A glutamine projects from a helix in the target, a bacterial MerR-type helix-turn-helix protein, offering its amide to the backbone of a nanobody loop. Beside it lies a hydrophobic patch edged by acidic residues. All structures here are computed, and every statement about binding rests on a prediction for the interface, not on a measurement.

Target: MAHPASNRGSSHGPQPSFGDLDKPLYTISVAAEILETHPRTLMLYEDAGLIEPFRTSTNRRRYSQRDISKVQVIQHLTREKGVTLAGVRHILSLFETMKRHRVEPPADLREVFDRYSQII

Starting nanobody: QVQLQESGGGLVQAGGSLRLSCAASGSTSGIKAMGWYRQAPGKEREFVATILNTGSILYADSVKGRFTISRDNAKNTVYLQMNSLKPEDTAVYYCAVLGAESGPVKLFETYWGQGTQVTVSS

A model of the two together, with the target as the first chain:
Amino acid sequence: MAHPASNRGSSHGPQPSFGDLDKPLYTISVAAEILETHPRTLMLYEDAGLIEPFRTSTNRRRYSQRDISKVQVIQHLTREKGVTLAGVRHILSLFETMKRHRVEPPADLREVFDRYSQII
Amino acid sequence: QVQLQESGGGLVQAGGSLRLSCAASGSTSGIKAMGWYRQAPGKEREFVATILNTGSILYADSVKGRFTISRDNAKNTVYLQMNSLKPEDTAVYYCAVLGAESGPVKLFETYWGQGTQVTVSS
């Protein structure tokens, strides 16, 4: 017996109950491979407070889709916008504040702001 | 956009085997990973296996040694060979593809198939 979902969803076929972006899926090596980076870089992002992957009972990291998307935003800011890692933390904090107060970002950051807003 | 066509589900006795297939079409050049998830009645969807475009493979602990994921790169098709099936493997199996959308900020997105029923009778 199923009940209609109360949330607005895609009109495509059945949306998995697994639509939760926070389900921990990927090991650090798989996540690094998907993101075309090194596990050490993902650990640096964690140490900088930019991502917080799930930890299993044996203390192994598991990355969710949301974690992957956050890293892609970080990569865009560092690689395309030349932002230092410390600067990324400040920019993301500003994005969160802008979202809360419904303030538009500078035009050159609009697309990355829009994408980040979808995952927070 | 990526479209997924699954096949291969069905009814099988415990100890038996099934082979699932999932063919991807559409914007397939950005695919990074193809894999399988399953959802049993009354349970959350769970990860089963994934294979990356590089050939790296990850399995859920519950299926290691019994299930084998493989990929035909020329056809953008992923397979799941399921051996030594148990009643607890009964679920709807979903193909999942991780791919990039075009544009300046290329976030990955997961594309899902419609699912195929696997029923393992005791």
């Amino acid at each position: 017996m199923a009940h209609p979902a109360s949330n607005r969803g895609s009109s495509h076929g059945p949306q998995p109950s697994f639509g939760d972006l926070d389900k921990p899926l990927y090991t650090i090596s798989v996540a690094a491979e998907i993101l075309e980076t090194h596990p050490r870089t993902l650990m640096l992002y964690e140490d900088a407070g930019l991502i917080e992957p799930f930890r299993t009972s044996t203390n192994r990291r598991r990355y969710s889709q949301r974690d992957i998307s956050k890293v892609q935003v970080i990569q865009h800011l560092t690689r395309e916008k030349g932002v230092t890692l410390a600067g990324v933390r400040h920019i993301l904090s500003l994005f969160e504040t802008m979202k809360r107060h419904r303030v538009e970002p500078p035009a050159d950051l609009r697309e990355v702001f829009d994408r980040y807003s979808q995952i927070i | 956009q990526v479209q997924l066509q699954e096949s291969g589900g069905g009814l099988v006795q415990a100890g038996g085997s099934l082979r699932l297939s999932c063919a991807a079409s559409g914007s397939t050049s950005g695919i990074k990973a193809m894999g399988w998830y399953r959802q049993a009645p009354g349970k959350e969807r769970e990860f089963v296996a994934t294979i990356l475009n590089t050939g790296s493979i990850l399995y859920a602990d519950s299926v290691k040694g019994r299930f084998t994921i493989s990929r035909d790169n020329a056809k953008n098709t992923v397979y799941l060979q399921m051996n030594s099936l148990k009643p607890e493997d009964t679920a709807v199996y979903y193909c999942a593809v991780l791919g990039a959308e075009s544009g300046p900020v290329k976030l990955f997105e997961t594309y899902w198939g419609q699912g195929t029923q696997v029923t393992v009778s005791s």

Numbering is sequential along each chain, with no antibody scheme applied. The glutamine is the target's Gln72, met by CDR3, while CDR2 faces the target's Val30 and Glu33. Each round makes substitutions in the current lead, initially the starting nanobody, and is judged against it.

## Round 1: Positions 32, 103 and 108

The nanobody changes lysine 32 to glycine, glycine 103 to arginine and phenylalanine 108 to glycine. On the target, the lysine pairs with Glu36, the glycine grazes Glu111, and the phenylalanine rests on Ile34, Ile68 and Gln72.

Predicted binding falls sharply, and the variant is dropped. No reliable pose emerges. Losing both a salt bridge and an aromatic ring is a plausible cause, though the arginine may contribute.

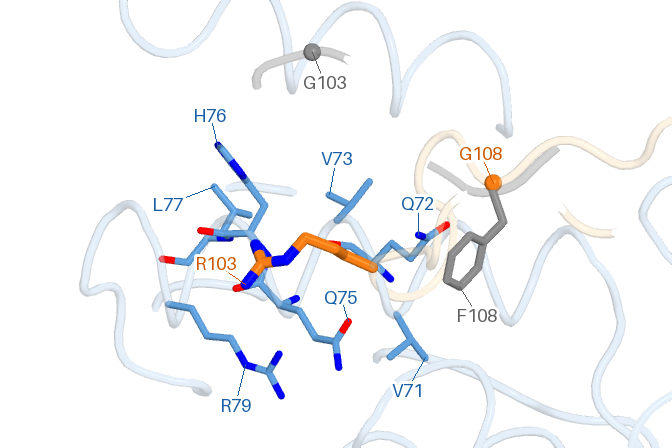
Phenylalanine 108 to glycine and glycine 103 to arginine, overlaid on the earlier pose near target Gln72 and His76, with old side chains gray, new ones orange and target residues blue. These views use one predicted model apiece and draw its polar contacts as dashes; the text follows the consensus of the predictions, so the two can differ.

## Round 2: Positions 58, 109 and 110

This round takes leucine 58 to aspartate, glutamate 109 to lysine and threonine 110 to leucine. The leucine touches target Val30, the glutamate has no steady partner, and the threonine hydrogen-bonds to target Gln65.

The trio is predicted to boost binding and becomes the current lead. In a shifted pose, Asp58 keeps the Val30 contact and hydrogen-bonds to target Thr27. Lys109 brushes Gln65, and Leu110 lies against Gln65 and target Leu25. Either the polar bond or the added packing could help.

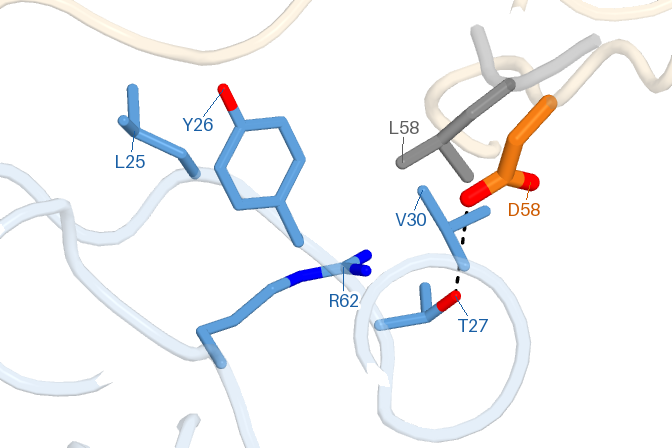
Leucine 58 to aspartate, beside target Thr27 and Val30.

## Round 3: Positions 56, 57 and 104

Next come serine 56 to threonine, isoleucine 57 to threonine and proline 104 to valine. The serine hydrogen-bonds to target Glu33, the isoleucine has no lasting contact, and the proline leans on target Glu111.

Modelled binding improves, so all three are kept. Thr56 preserves the bond to Glu33, Thr57 stays free, and Val104 adds a backbone hydrogen bond to Glu111. Unlike proline, valine has an amide hydrogen to donate, which may explain part of the gain.

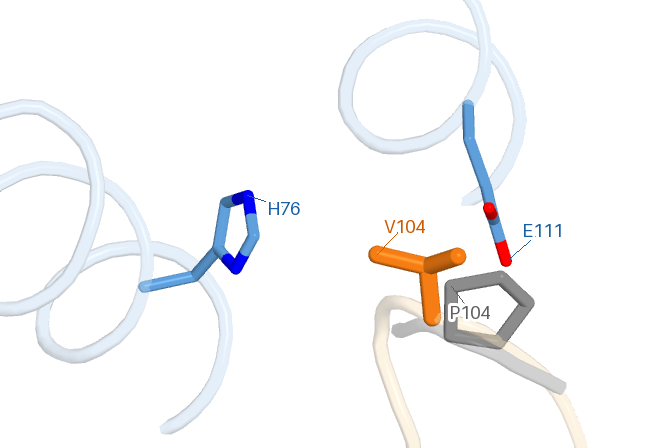
Proline 104 to valine, near target His76 and Glu111.

## Round 4: Positions 58 and 109

Two earlier substitutions are reversed: aspartate 58 to leucine and lysine 109 to glutamate. The aspartate touches target Val30, and the lysine skims target Gln65.

Predicted binding is essentially unchanged, and the current lead stays. The pose shifts, placing Leu58 against target Leu25 and Tyr26 and pairing Glu109 with target Arg8. Since the pair can revert without cost, Leu110 may have mattered most in round 2.

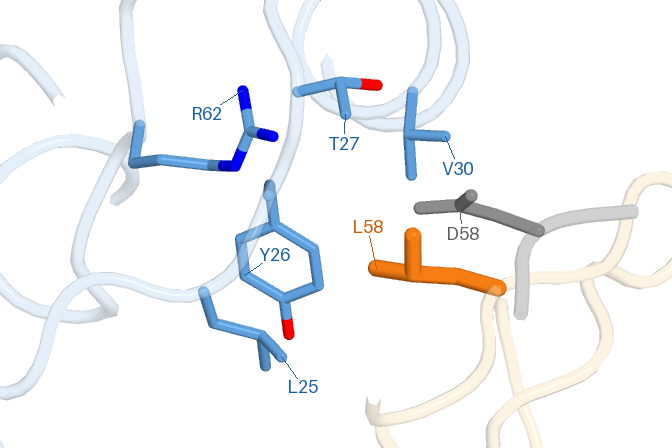
Aspartate 58 to leucine, with target Leu25, Tyr26 and Val30.

## Round 5: Positions 33, 102 and 107

The substitutions are alanine 33 to proline, serine 102 to arginine and leucine 107 to phenylalanine. On the target, the alanine grazes Ile34, the serine's backbone bonds to Arg115, and the leucine contacts Ser69, Gln72 and Arg115.

Together they are predicted to diminish binding greatly and are discarded. The nanobody moves, leaving Pro33 and Arg102 without partners and Phe107 on Ser69 alone. Repulsion between Arg102 and Arg115 is one possible cause, and crowding by the ring another.

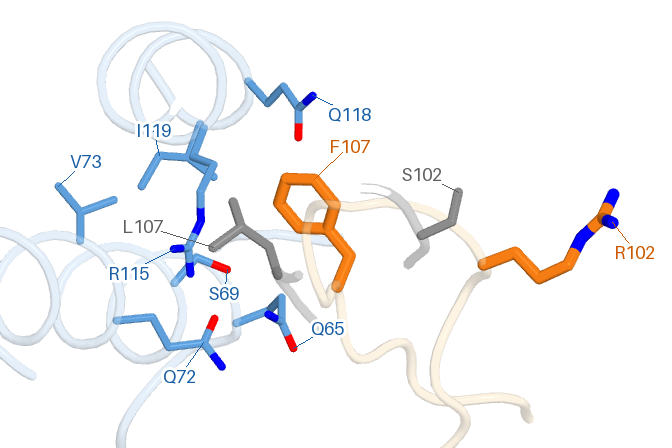
Leucine 107 to phenylalanine and serine 102 to arginine, near target Ser69, Gln72 and Arg115.

## Round 6: Position 100

A single substitution takes alanine 100 to leucine, at a CDR3 position with no steady target contact.

It is predicted to boost binding and joins the current lead. Leu100 only just reaches target Gln72, too light a touch to explain the gain. The larger side chain may instead support the loop's shape.

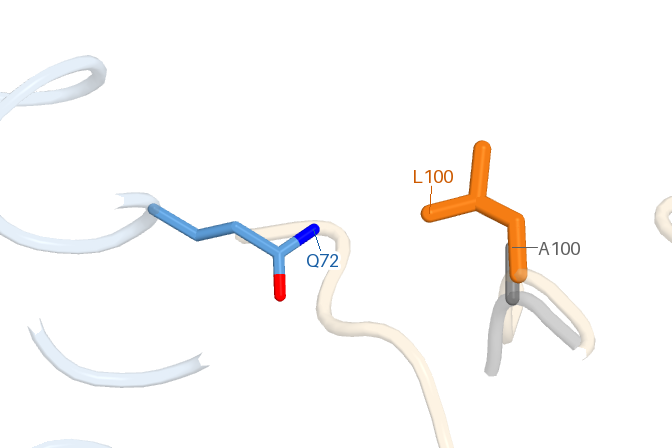
Alanine 100 to leucine, beside target Gln72.

## Round 7: Position 56

Another reversal takes threonine 56 to serine. The threonine both hydrogen-bonds to target Glu33 and presses against it.

Computed binding drops steeply, and threonine is retained. In the altered pose Ser56 has no stable contact, and the nanobody's Lys32 loses target Glu36. Threonine's methyl group may add packing and orient the hydroxyl. Serine made the same bond in earlier designs, however, so the preference probably depends on context.

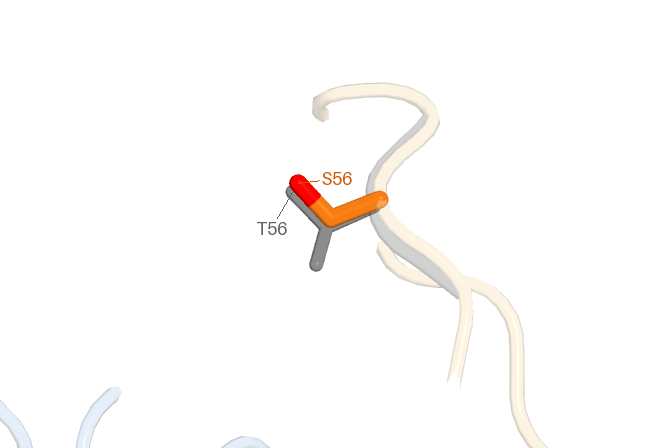
Threonine 56 to serine, with the old binder overlaid on the new pose and no target residue close enough to draw.

## Round 8: Positions 58 and 108

This variant combines aspartate 58 to proline with phenylalanine 108 to histidine. In the current lead, the aspartate meets target Thr27 and Val30, while the phenylalanine covers target Ile34 and Gln72.

The pair is predicted to diminish binding severely and is set aside. No dependable pose is found. Histidine may be too polar for the patch, or proline may distort the CDR2 strand.

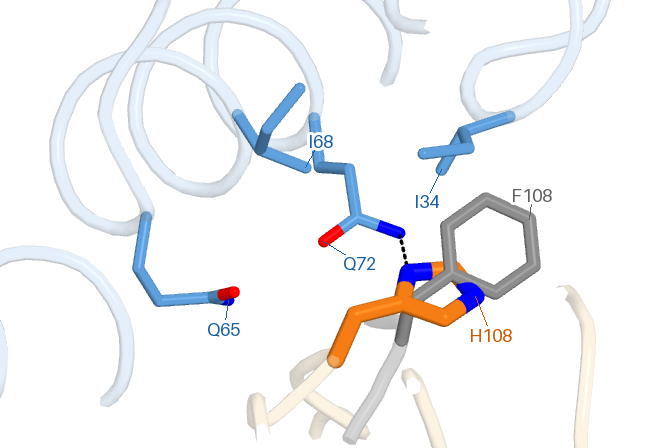
Phenylalanine 108 to histidine, among target Ile34, Gln65, Ile68 and Gln72.

## Round 9: Position 52

The only change is leucine 52 to phenylalanine. The leucine nestles against the target's Val30, Glu33 and Ile34.

Predicted binding is far weaker, so leucine stays. The complex has no trustworthy pose. Both residues are hydrophobic, which suggests a problem of shape: a broad, rigid ring may not fit where a branched chain does.

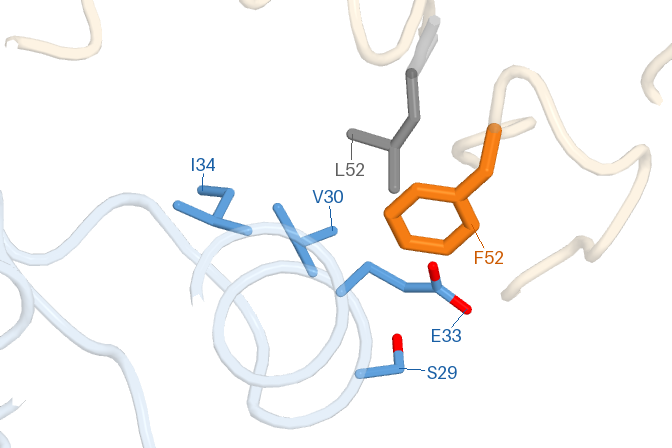
Leucine 52 to phenylalanine, facing target Val30, Glu33 and Ile34.

## Round 10: Positions 33, 58 and 100

Three hydroxyls arrive through alanine 33 to serine, aspartate 58 to serine and leucine 100 to tyrosine. On the target, the alanine brushes Ile34, the aspartate engages Thr27 and Val30, and the leucine grazes Gln72.

A large loss of binding is predicted, and none is adopted. With no credible pose, the cause is uncertain, although serine may be too short to cover Val30.

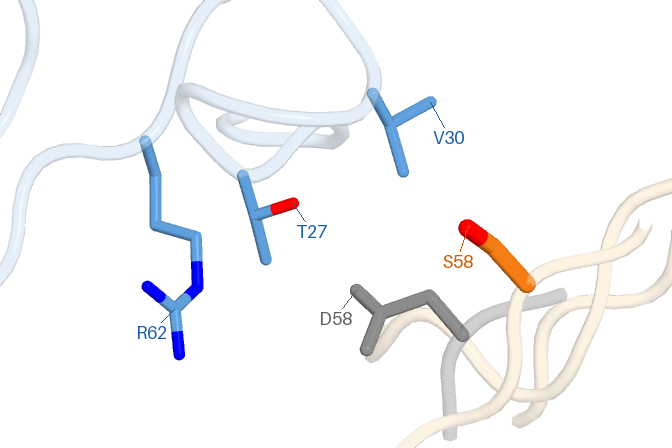
Aspartate 58 to serine, near target Thr27, Val30 and Arg62.

## Round 11: Positions 52, 102 and 104

Here the substitutions are leucine 52 to glutamate, serine 102 to asparagine and valine 104 to proline. The leucine sits on target Val30, Glu33 and Ile34, the serine skims target Arg115, and the valine's backbone bonds to target Glu111.

The set is predicted to diminish binding heavily, leaving the current lead in place. No convincing pose results. Glu52 would bring negative charge to a hydrophobic spot beside Glu33, and Pro104 cannot donate a backbone hydrogen bond. Both are likely liabilities.

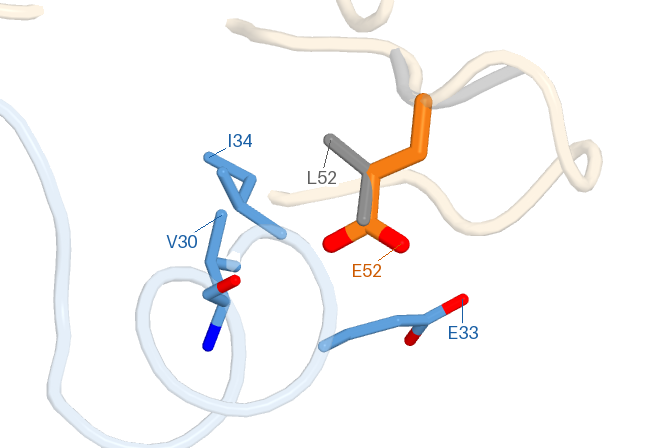
Leucine 52 to glutamate, overlaid on the earlier pose by target Val30, Glu33 and Ile34.

## Round 12: Positions 58, 98 and 108

Three side chains shrink: aspartate 58 to serine, leucine 98 to valine and phenylalanine 108 to leucine. Their target partners are, respectively, Thr27 and Val30, Tyr26 and Ile34, and Ile34 and Gln72.

Modelled binding weakens greatly, and the variant is not kept. Leu108 still fills the patch, but Val98 loses Ile34 and Ser58 makes only glancing contacts. As the pose shifts, the nanobody's Thr54 and Thr56 both release target Glu33. The damage may therefore arise outside position 108.

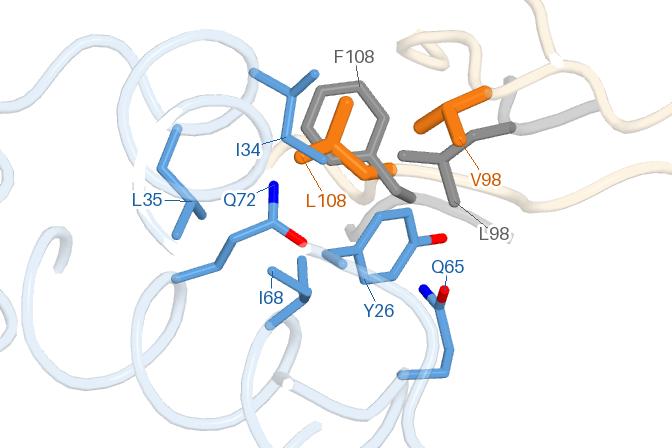
Phenylalanine 108 to leucine and leucine 98 to valine, with target Tyr26, Ile34, Ile68 and Gln72.

## Round 13: Positions 100, 104 and 106

CDR3 changes leucine 100 to tyrosine, valine 104 to histidine and lysine 106 to threonine. The leucine grazes target Gln72, while the valine and lysine bond through their backbones to target Glu111 and Gln72, respectively.

Binding is predicted to suffer badly, so the current lead stands. The nanobody repositions, and none of the new residues holds a contact. They may disturb the loop shape that aligns those backbone bonds.

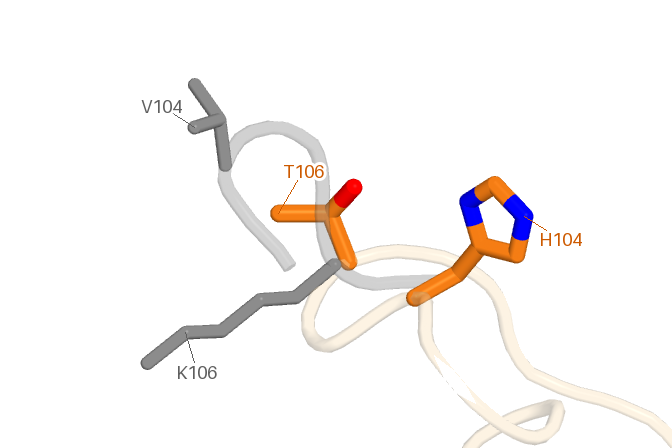
Valine 104 to histidine and lysine 106 to threonine, with the old binder overlaid on the new pose and no target residue within drawing range.

## Round 14: Positions 99 and 106

This round pairs glycine 99 to arginine with lysine 106 to arginine. The glycine has no steady target contact, and the lysine's backbone bonds to target Gln72.

The two are predicted to boost binding and are carried forward. Arg106 keeps the backbone bond and Arg99 finds no partner, while the nanobody's Glu101 and Val105 lose polar links to target Arg115. These contacts do not explain the gain, though replacing glycine might stiffen the loop.

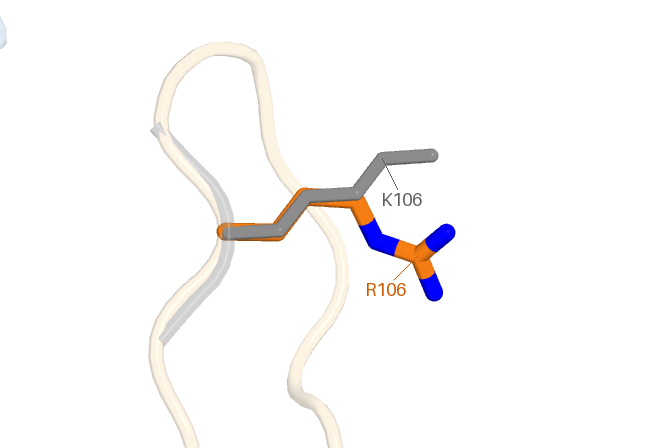
Lysine 106 to arginine, with no target residue near enough to show.

## Round 15: Positions 107 to 109

Consecutive substitutions take leucine 107 to glutamine, phenylalanine 108 to tyrosine and lysine 109 to leucine. On the target, the leucine contacts Gln72 and Arg115, the phenylalanine Ile34, Ile68 and Gln72, and the lysine, faintly, Gln65.

Predicted binding declines steeply, and all three are rejected. They now meet the target's N-terminus, with Tyr108 also reaching target Glu33, Ile34 and Glu36. Added polarity at 107 and 108 may disfavor the original seat by Gln72.

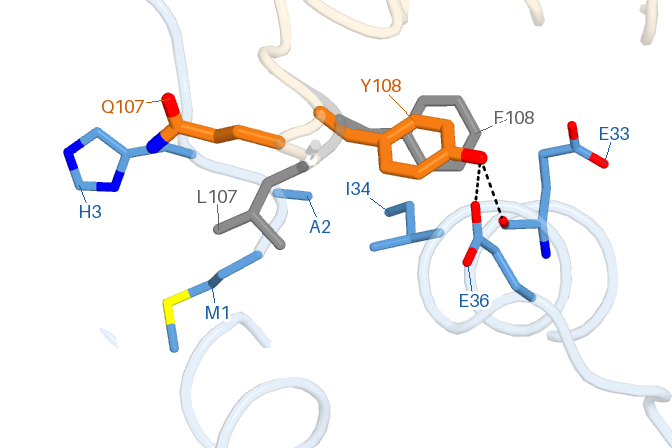
Phenylalanine 108 to tyrosine and leucine 107 to glutamine, with the old binder overlaid on the new pose near target Met1, His3, Ile34 and Glu36.

## Round 16: Positions 104, 106 and 108

Three rings enter: valine 104 to proline, arginine 106 to tyrosine and phenylalanine 108 to tryptophan. The valine touches target Glu111, the other two bond to target Gln72 through their backbones, and the phenylalanine also covers target Ile34 and Ile68.

The combination is predicted to diminish binding and is passed over. In a shifted pose, Trp108 spreads across target Tyr26, Ile34, Gln65 and Ile68, but Pro104 loses contact and both bonds to Gln72 disappear. Broader packing apparently does not compensate.

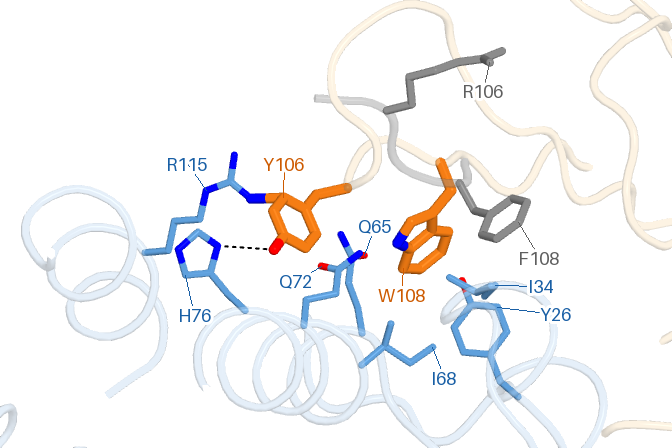
Phenylalanine 108 to tryptophan and arginine 106 to tyrosine, with the old binder overlaid on the new pose near target Tyr26, Ile34, Ile68 and Gln72.

## Round 17: Positions 54, 106 and 108

The variant carries threonine 54 to isoleucine, arginine 106 to glutamine and phenylalanine 108 to histidine. The threonine hydrogen-bonds to target Glu33, and the other two hold target Gln72, the phenylalanine also resting on target Ile34 and Ile68.

Computed binding is much poorer, and the current lead remains. No pose is reliable. Isoleucine has no hydroxyl for Glu33, and histidine again brings polarity to the hydrophobic patch, so either could be responsible.

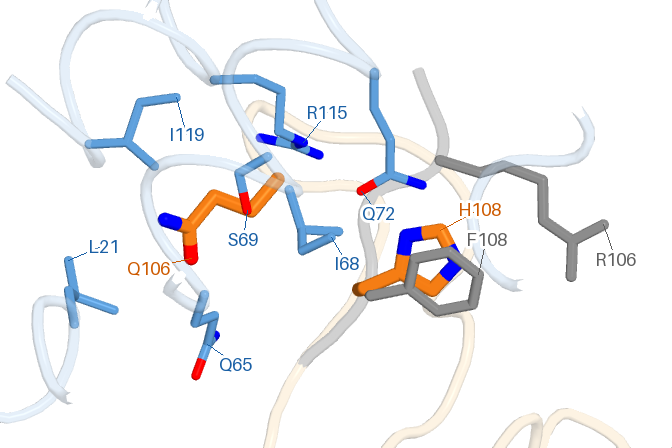
Phenylalanine 108 to histidine and arginine 106 to glutamine, overlaid on the earlier pose near target Ile68, Gln72 and Arg115.

## What the target wants

The best design comes from round 14 and includes the substitutions of rounds 2, 3 and 6. It has a confidently modelled interface and is predicted to bind far better than the starting nanobody.

Final nanobody: QVQLQESGGGLVQAGGSLRLSCAASGSTSGIKAMGWYRQAPGKEREFVATILNTGTTDYADSVKGRFTISRDNAKNTVYLQMNSLKPEDTAVYYCAVLRLESGVVRLFKLYWGQGTQVTVSS

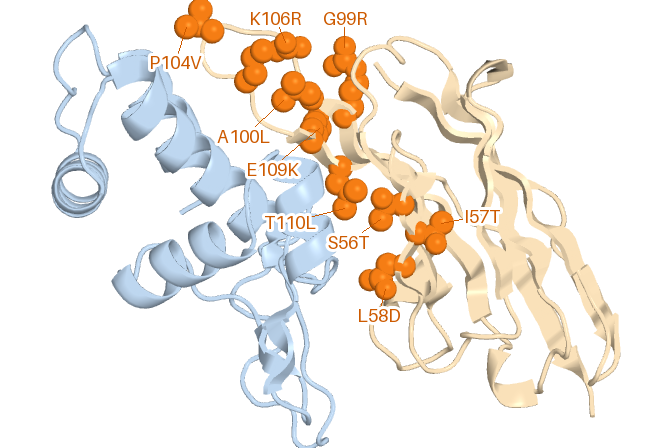
The final complex, with the target pale blue, the binder pale orange and side chains that differ from the start as orange spheres.

The predictions favor hydrophobic cover for the target's Val30, Ile34 and Ile68, supplied by the nanobody's Leu52, Leu98 and Phe108. At the acidic edge they favor hydroxyls at binder positions 54 and 56 for target Glu33, with threonine preferred at 56, and Lys32 opposite target Glu36. Position 58 accepts aspartate or leucine in the combinations tried.

In CDR3, the favored arrangement presents the backbone of residues 106 and 108 to target Gln72, while the compact hydrophobic Val104, Val105 and Leu107 cover the surface around target His76, Glu111 and Arg115. Leu100 helps in the predictions despite little contact, as do Arg99 and Arg106 as a pair.

The clearest substitutions to avoid are phenylalanine at 52 and, in this background, serine at 56, each tested alone. Negative charge at 52, a return to proline at 104 and any replacement of Phe108 also warrant caution, although each was tried only alongside other changes.